Designing an antibody Fv against Veg protein

The starting design is an antibody Fv that sits against Veg protein from Candidatus Limadaptatus, using both its heavy (VH) and light (VL) variable domains. All structures and outcomes here come from computer prediction, and none from measurement.

The target, which may be one domain of the protein: MRDSGKSILETKDGVRRLKGVPLLVRIDSGRGKTTVVRGRVDGVFPAVFTLRLDNGEIRSFSYSDVHTRGVMFLPPDDDKT

The starting design: VH: EVQLVESGGGLIQPGGSLRLSCAASGLTDDYYSMHWVRQAPGKGLEWVSVLTYRGRIKYADSVKGRFTISRNNSKNTLYLQMNSLRAEDTAIYYCARYAPSSDGSWGQGTLVTVSS VL: DIQMTQSPSSVSASVGDRVTITCRASQGIDIWLAWYQQKPGKAPQLLIYAASLLQSGVPPRFSGSGSGTDFTLTITSLQPEDFASYYCQQYTYKGPRTFGGGTKVEIK

Folding the sequences together gives this model.
């Protein structure tokens, strides 16, 4: 219990440091389905955080989604240059 | 889970060639980069090459023009063709899935010794 | 190319000690820094990515901090299994993904 709580707290702190950073975000939707989108962390709240995606969509996720790697943050690919 | 197994290492004379293989199993998606990283005996880690998830290839300057990374999608196998080998290429060669796009899986390594 | 300067090159410490390892990048890399642990005769294992996010299964005594050019790995209560070498790596997409020189942590 305490170790799990510490891991989530560390994850929350890590997500807070991502605010405003351009990202690729890999989202595992289950059933082997994976998507990659561009966006940035917008809001960081006690139980959830939000991503503002480049397509205008706002999505929310829990910190456990990051801890369990259902949501992964990647550096932007420079393939667009 | 992803498992990576390197093979193809051995003893070779300077100027010779070897092809390393990295067989991957447990892959569930295409959003990963594959790397070769080497470690000379008693030394630190040195990045060698990447094949990105979008198919881009990059090499360290020390191997550019001599090494070629490639893959066979039907066999889920990554290759490193090493030509014009030099003594300073002596190292354990690891393949790795790029950490931010995976669980940071590395193979066990395969030893390449370049000596006359 | 971005050079990574890692210090110290080695440290001797007792079980229960706090150990701090630093990396400095020669140019800004935002948060795109990873920390690896390597035990003798084994492949490296990822500890931390994006400067501060723990890899699944990594004990919470490990933490990372920093952004820009200055980064820190901290072990808050050193355990016998933490005897290993530690490497930072920058992984921006703009060039070679260079490693720091490594830090050998020895348990007294």
């Amino acid at each position: 219990m305490r170790d799990s709580g510490k891991s989530i707290l560390e994850t929350k702190d890590g997500v807070r440091r991502l605010k405003g950073v351009p990202l690729l975000v890999r989202i595992d939707s289950g059933r082997g389905k994976t998507t990659v989108v561009r966006g940035r962390v917008d809001g960081v709240f006690p139980a959830v955080f939000t991503l503002r995606l480049d397509n205008g969509e706002i999505r929310s996720f829990s910190y456990s989604d990051v801890h369990t790697r259902g949501v992964m943050f990647l550096p932007p690919d420079d393939d667009k240059t | 889970e992803v498992q990576l197994v390197e093979s193809g290492g051995g003893l070779i004379q300077p100027g010779g060639s070897l092809r390393l293989s990295c067989a991957a199993s447990g892959l569930t998606d295409d959003y990963y980069s594959m790397h070769w990283v080497r470690q000379a005996p008693g030394k630190g880690l040195e990045w060698v090459s990447v094949l990105t998830y979008r198919g881009r290839i990059k090499y360290a300057d020390s191997v550019k023009g001599r090494f070629t990374i490639s893959r066979n999608n039907s066999k889920n196998t990554l290759y490193l063709q090493m030509n014009s080998l030099r003594a300073e290429d002596t190292a354990i060669y690891y393949c790795a899935r790029y950490a931010p796009s995976s669980d940071g899986s590395w193979g066990q390594g395969t030893l390449v010794t370049v000596s006359s | 190319d971005i050079q990574m300067t890692q210090s110290p090159s080695s440290v001797s410490a007792s079980v229960g000690d706090r150990v701090t390892i630093t990396c400095r990048a020669s140019q800004g890399i935002d948060i795109w820094l990873a920390w690896y642990q390597q035990k003798p005769g084994k492949a490296p294992q990822l500890l931390i990515y994006a400067a501060s996010l723990l890899q699944s299964g990594v004990p919470p005594r490990f933490s990372g901090s920093g952004s820009g050019t200055d980064f820190t790995l901290t072990i808050t209560s050193l355990q016998p299994e933490d005897f290993a070498s530690y490497y930072c790596q920058q992984y921006t997409y703009k060039g070679p993904r260079t490693f720091g020189g490594g830090t050998k942590v020895e348990i007294k």

Numbering is sequential along each chain, and binder residues carry VH or VL. VL W32 lies against target L23, L74, P75 and P76, with VL Y91 and Y93 also on P75. VL I31 and L53 meet target helix residues L18 and G14, respectively. VH D29 forms a salt bridge with target R26, and VH R56 pairs with target D78 and D79.

What happens with VL Y91F, in CDR-L3?

Prediction: The change is predicted to impair binding. The tyrosine rests on target P75, and phenylalanine keeps its ring while dropping the hydroxyl. The new design has no reliable pose, so contacts cannot tell us why so small a difference matters. The start remains the running best.

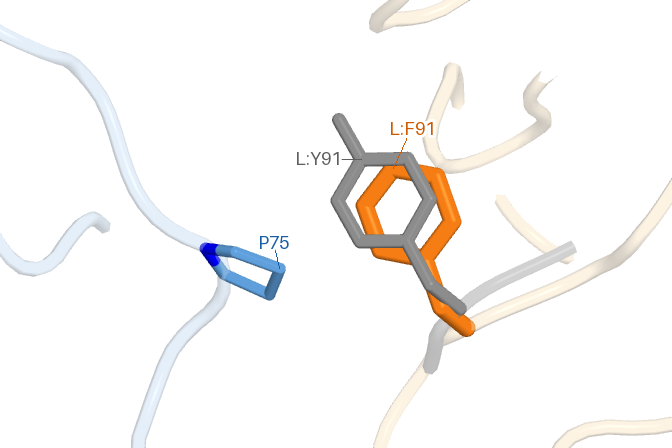
VL Y91F beside target P75, with the old side chain gray, the new one orange and target residues blue. These views use one predicted model apiece and draw its polar contacts as dashes; the discussion ignores those that don't recur across predictions.

How about VH A99S in CDR-H3 together with VL G95S in CDR-L3?

Prediction: The pair is predicted to be harmful. Neither original residue makes steady contact with the target, and the model cannot place the new design with confidence. Serine might disturb the shape of either loop, but the two effects cannot be separated. Both changes are dropped.

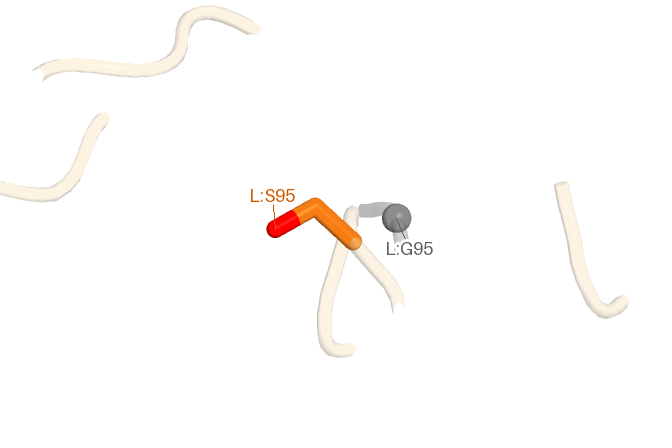
VL G95S laid onto the earlier design's pose, with no target residue close enough to draw.

What does VH P100S do to CDR-H3?

Prediction: Binding is expected to stay about the same. Proline only grazes target M72, F73 and L74, and serine just brushes L74 and P75. Elsewhere, VH R56 loses its salt bridge to target D78. The proline's rigid ring seems dispensable, but serine offers no gain and is not kept.

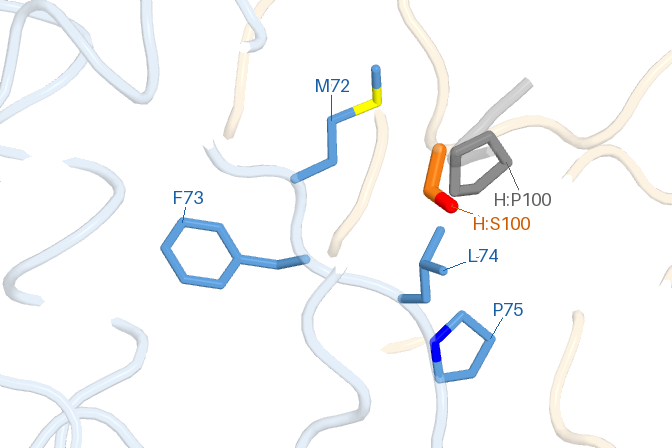
VH P100S near target M72, F73, L74 and P75.

Suppose we combine VL Y49V, in the framework, with VL S56Y, in CDR-L2?

Prediction: Together they are predicted to impair binding. VL Y49 lightly touches target V66 and F73, while VL S56 skims target H67 and R69. Removing one ring could leave a gap and adding another could crowd the interface, but the new pose is too uncertain to say. Neither goes forward.

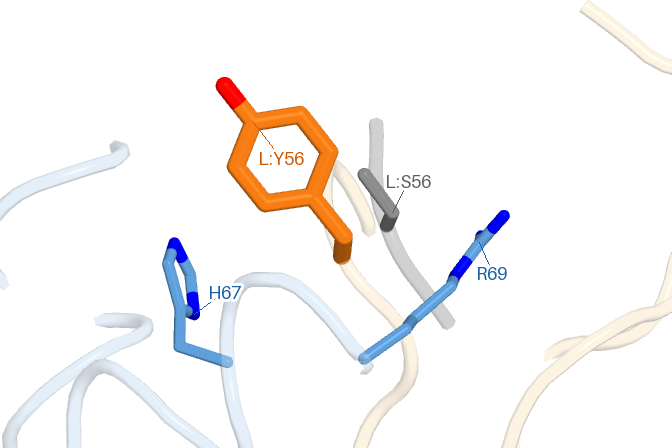
VL S56Y near target H67 and R69.

What if CDR-H3 takes VH Y98W and VH S101A?

Prediction: These changes are predicted to be harmless, with no clear benefit. Tryptophan reaches target L74, where tyrosine had no steady contact. Alanine settles against target M72, where serine only brushed R26, M72 and L74. Both are sensible nonpolar pairings, though the bridge from VH R56 to target D78 disappears. We keep the starting design.

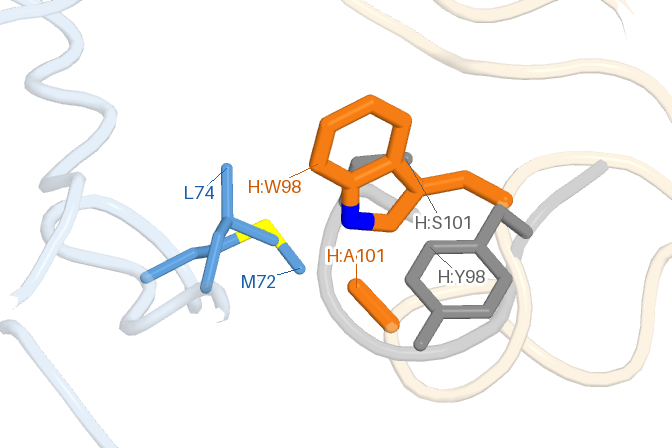
VH S101A and Y98W near target M72 and L74, with the old binder laid onto the new pose.

How does VH Y53F, in CDR-H2, fare alongside VL Y91R?

Prediction: This design is predicted to impair binding, and its pose is unreliable. VH Y53 had only slight contact with target L24 and D77. At VL 91, a charged side chain replaces a ring lying on nonpolar target P75, a plausible mismatch, though either change could be responsible. Both are discarded.

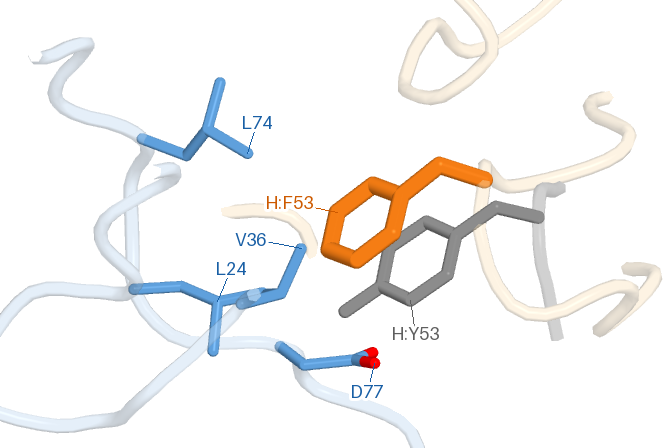
VH Y53F near target L24, V36, L74 and D77.

What about VH D103E, in CDR-H3?

Prediction: The substitution is predicted to be harmful. Aspartate sits at the edge of contact with target R69, and glutamate carries the same charge one carbon farther out. No dependable pose emerges to explain the loss, but matching charge is evidently not enough. Aspartate stays.

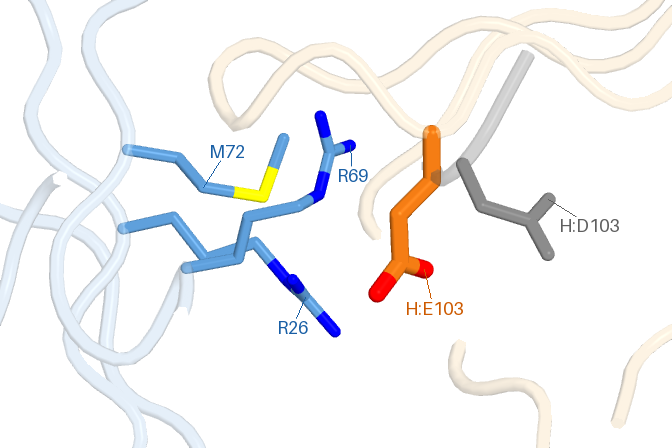
VH D103E laid onto the earlier design's pose, near target R26, R69 and M72.

What comes of VH P100W?

Prediction: The change is predicted to be harmless but no better. Where proline skimmed the target strand from M72 to L74, tryptophan presses against R26, V36, M72 and L74. There is room for a large ring, yet more contact need not mean stronger predicted binding. The running best is unchanged.

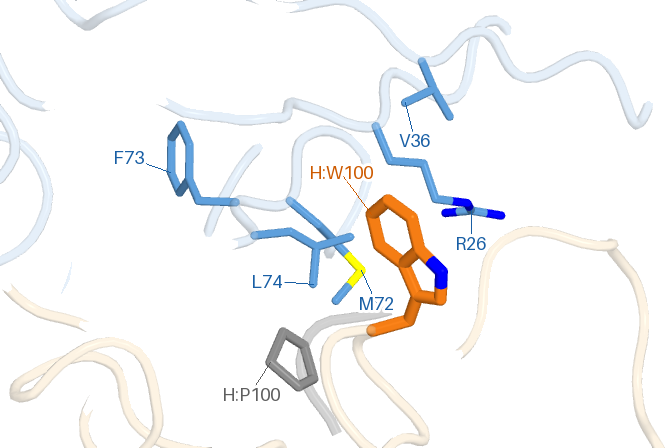
VH P100W among target R26, V36, M72, F73 and L74.

And VH A99G with VH P100G?

Prediction: The two glycines are predicted to improve binding. VH G99 makes a backbone hydrogen bond to target R26, where alanine had no steady contact, while VH G100 only grazes R26 and M72. VH Y31 gains target T34 and VH D103 gains M72, although VH R56 loses its bridge to D78. A more flexible loop may settle better against the target, but neither glycine can be credited alone. This becomes the running best.

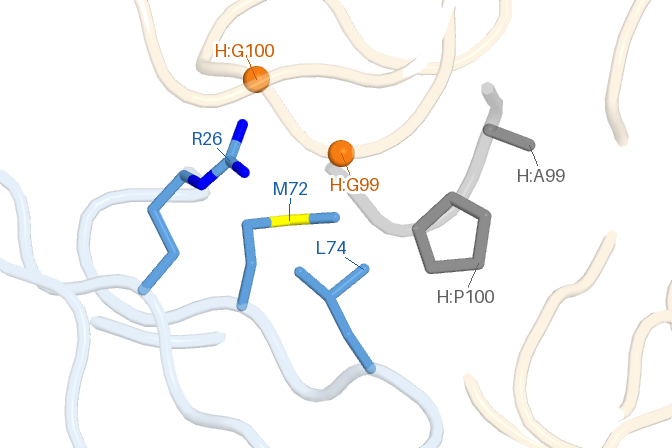
VH P100G and A99G near target R26, M72 and L74, with the old binder laid onto the new pose.

What follows from VL W32M, in CDR-L1?

Prediction: Methionine is predicted to impair binding severely. In the running best, tryptophan covers target L23, F73, L74, P75 and P76, whereas the new design cannot be placed reliably. A thin, flexible side chain probably cannot replace a broad, flat ring across this nonpolar patch. Tryptophan is retained.

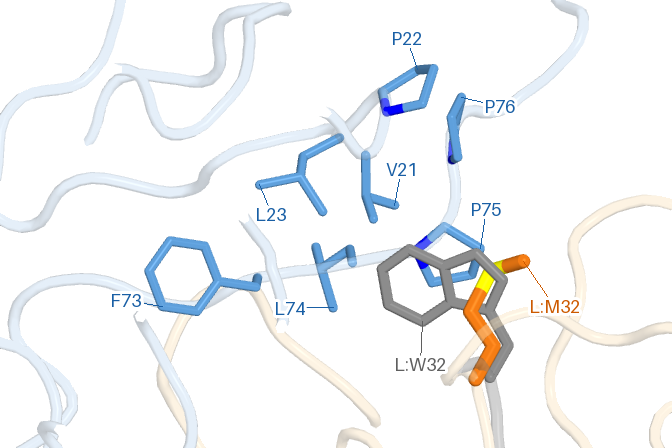
VL W32M laid onto the earlier design's pose, near target V21 to L23 and F73 to P76.

Where does VH Y98G leave us?

Prediction: About level, as the change is predicted to be harmless. Tyrosine's faint contact with target F73 and L74 vanishes. So do the hydrogen bond from VH G99 to target R26 and the contacts of VH D103 and VL Y49 with M72, while VL Y93 gains P75. None of the lost contacts seems decisive here. The change is not adopted.

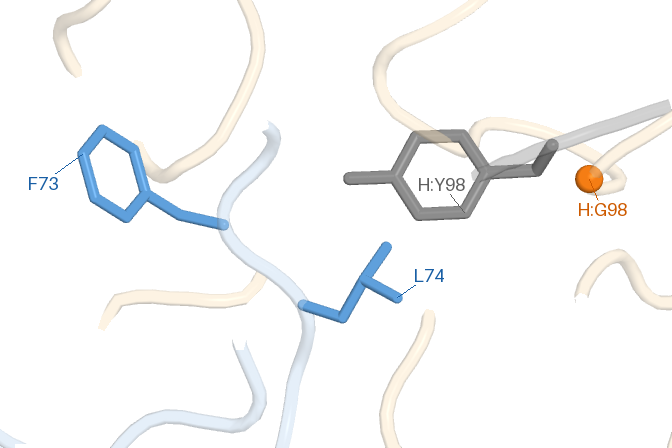
VH Y98G near target F73 and L74.

What is the effect of VL L54F, in CDR-L2?

Prediction: Phenylalanine is predicted to be helpful. Leucine hardly reaches E10 in a target helix, but the larger ring lies against it, perhaps along the nonpolar stem of the glutamate. The bridge from VH R56 to target D78 also returns, while VL Y49 stays off M72. The change joins the glycines in the running best.

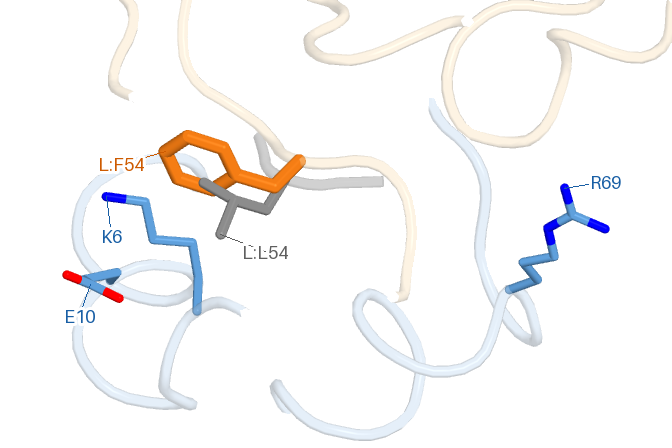
VL L54F near target K6, E10 and R69.

How does VL I31V play out in CDR-L1?

Prediction: It is predicted to improve binding. Valine, one carbon smaller, touches target L18 and V21 just as isoleucine does, and VH R56 again loses its bridge to D78. Both side chains suit this nonpolar spot, and the contacts do not explain the gain. Valine is carried forward.

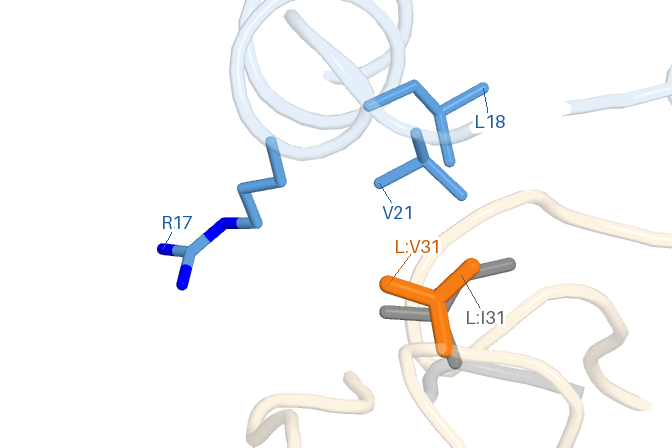
VL I31V beside target R17, L18 and V21.

What do we get from VL L53F with VL Y91L?

Prediction: The combination is predicted to improve binding. At VL 53, leucine touches target G14 and F73, and phenylalanine adds V15, L18 and V66. Glycine has no side chain, which may leave room for a ring among these hydrophobic neighbors. VL L91, meanwhile, scarcely touches target P75, on which tyrosine rested.

Elsewhere, VH Y98 gains target P75, VL Y49 regains M72, VL Y93 trades P75 for D79, and VL V31 loses V21. The new ring is a tempting explanation, but it is not tested alone. Both changes enter the running best.

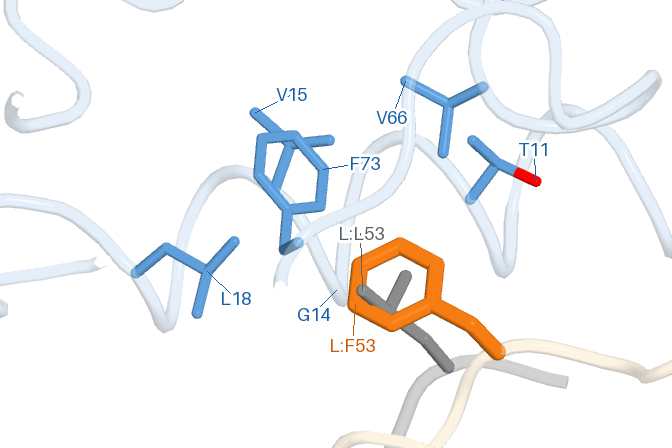
VL L53F among target T11, G14, V15, L18, V66 and F73.

What happens when VL F53I is paired with VL F54L?

Prediction: The pair is predicted to be very harmful. Isoleucine keeps target G14, V15, L18 and F73 but misses V66, and leucine only skims E10. VL D30 and W32 lose target V21, and VL P60 loses a backbone hydrogen bond to K6. New contacts from VH Y31, VH R54 and VL V31 do not compensate. Aromatic reach appears to matter here, though the loss cannot be divided between the positions. Both phenylalanines stay.

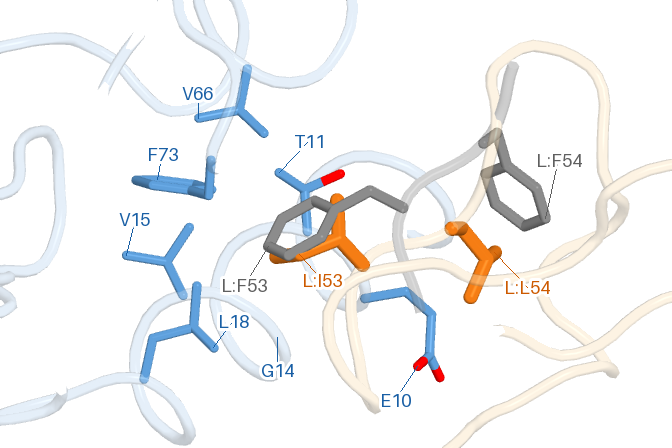
VL F53I and F54L near target E10, T11, G14, V15, L18, V66 and F73.

The best design overall carries VH A99G and P100G with VL I31V, L53F, L54F and Y91L. It is predicted to bind far better than the start, and its modelled interface is confident.

Its sequence: VH: EVQLVESGGGLIQPGGSLRLSCAASGLTDDYYSMHWVRQAPGKGLEWVSVLTYRGRIKYADSVKGRFTISRNNSKNTLYLQMNSLRAEDTAIYYCARYGGSSDGSWGQGTLVTVSS VL: DIQMTQSPSSVSASVGDRVTITCRASQGIDVWLAWYQQKPGKAPQLLIYAASFFQSGVPPRFSGSGSGTDFTLTITSLQPEDFASYYCQQLTYKGPRTFGGGTKVEIK

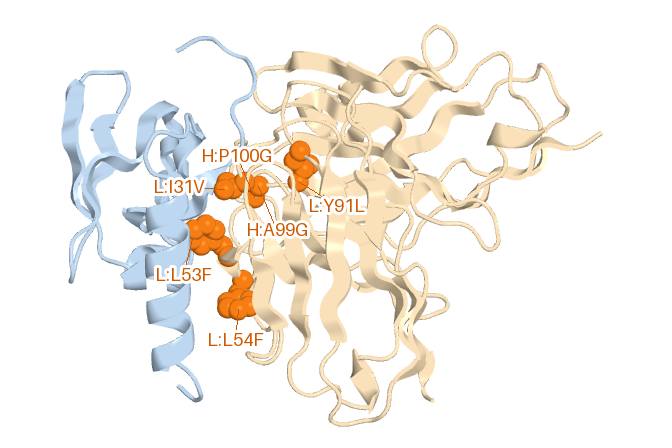
The whole final complex, with the target pale blue, the binder pale orange and side chains that differ from the start as orange spheres.

So what does this target want from a binder? The predictions favor broad rings on its nonpolar surfaces: tryptophan at VL 32 over target L23 and F73 to P76, and phenylalanine at VL 53 among G14, V15, L18, V66 and F73. They also favor phenylalanine at VL 54 against target E10, a compact valine at VL 31 against L18, and paired glycines at VH 99 and 100.

Around this core, VH D29 pairs with target R26, while VH T52, R54 and R56 and VL Y93 meet the acidic stretch from D77 to D79. The salt bridge to D78 comes and goes without tracking the outcomes.

The predictions argue against methionine at VL 32, giving up both CDR-L2 rings, and lengthening VH D103 to glutamate. Extra bulk at VH 98 or 100 shows no advantage in the designs tried. VL 91 calls for caution, since phenylalanine alone is predicted to be harmful and leucine appears only alongside VL L53F.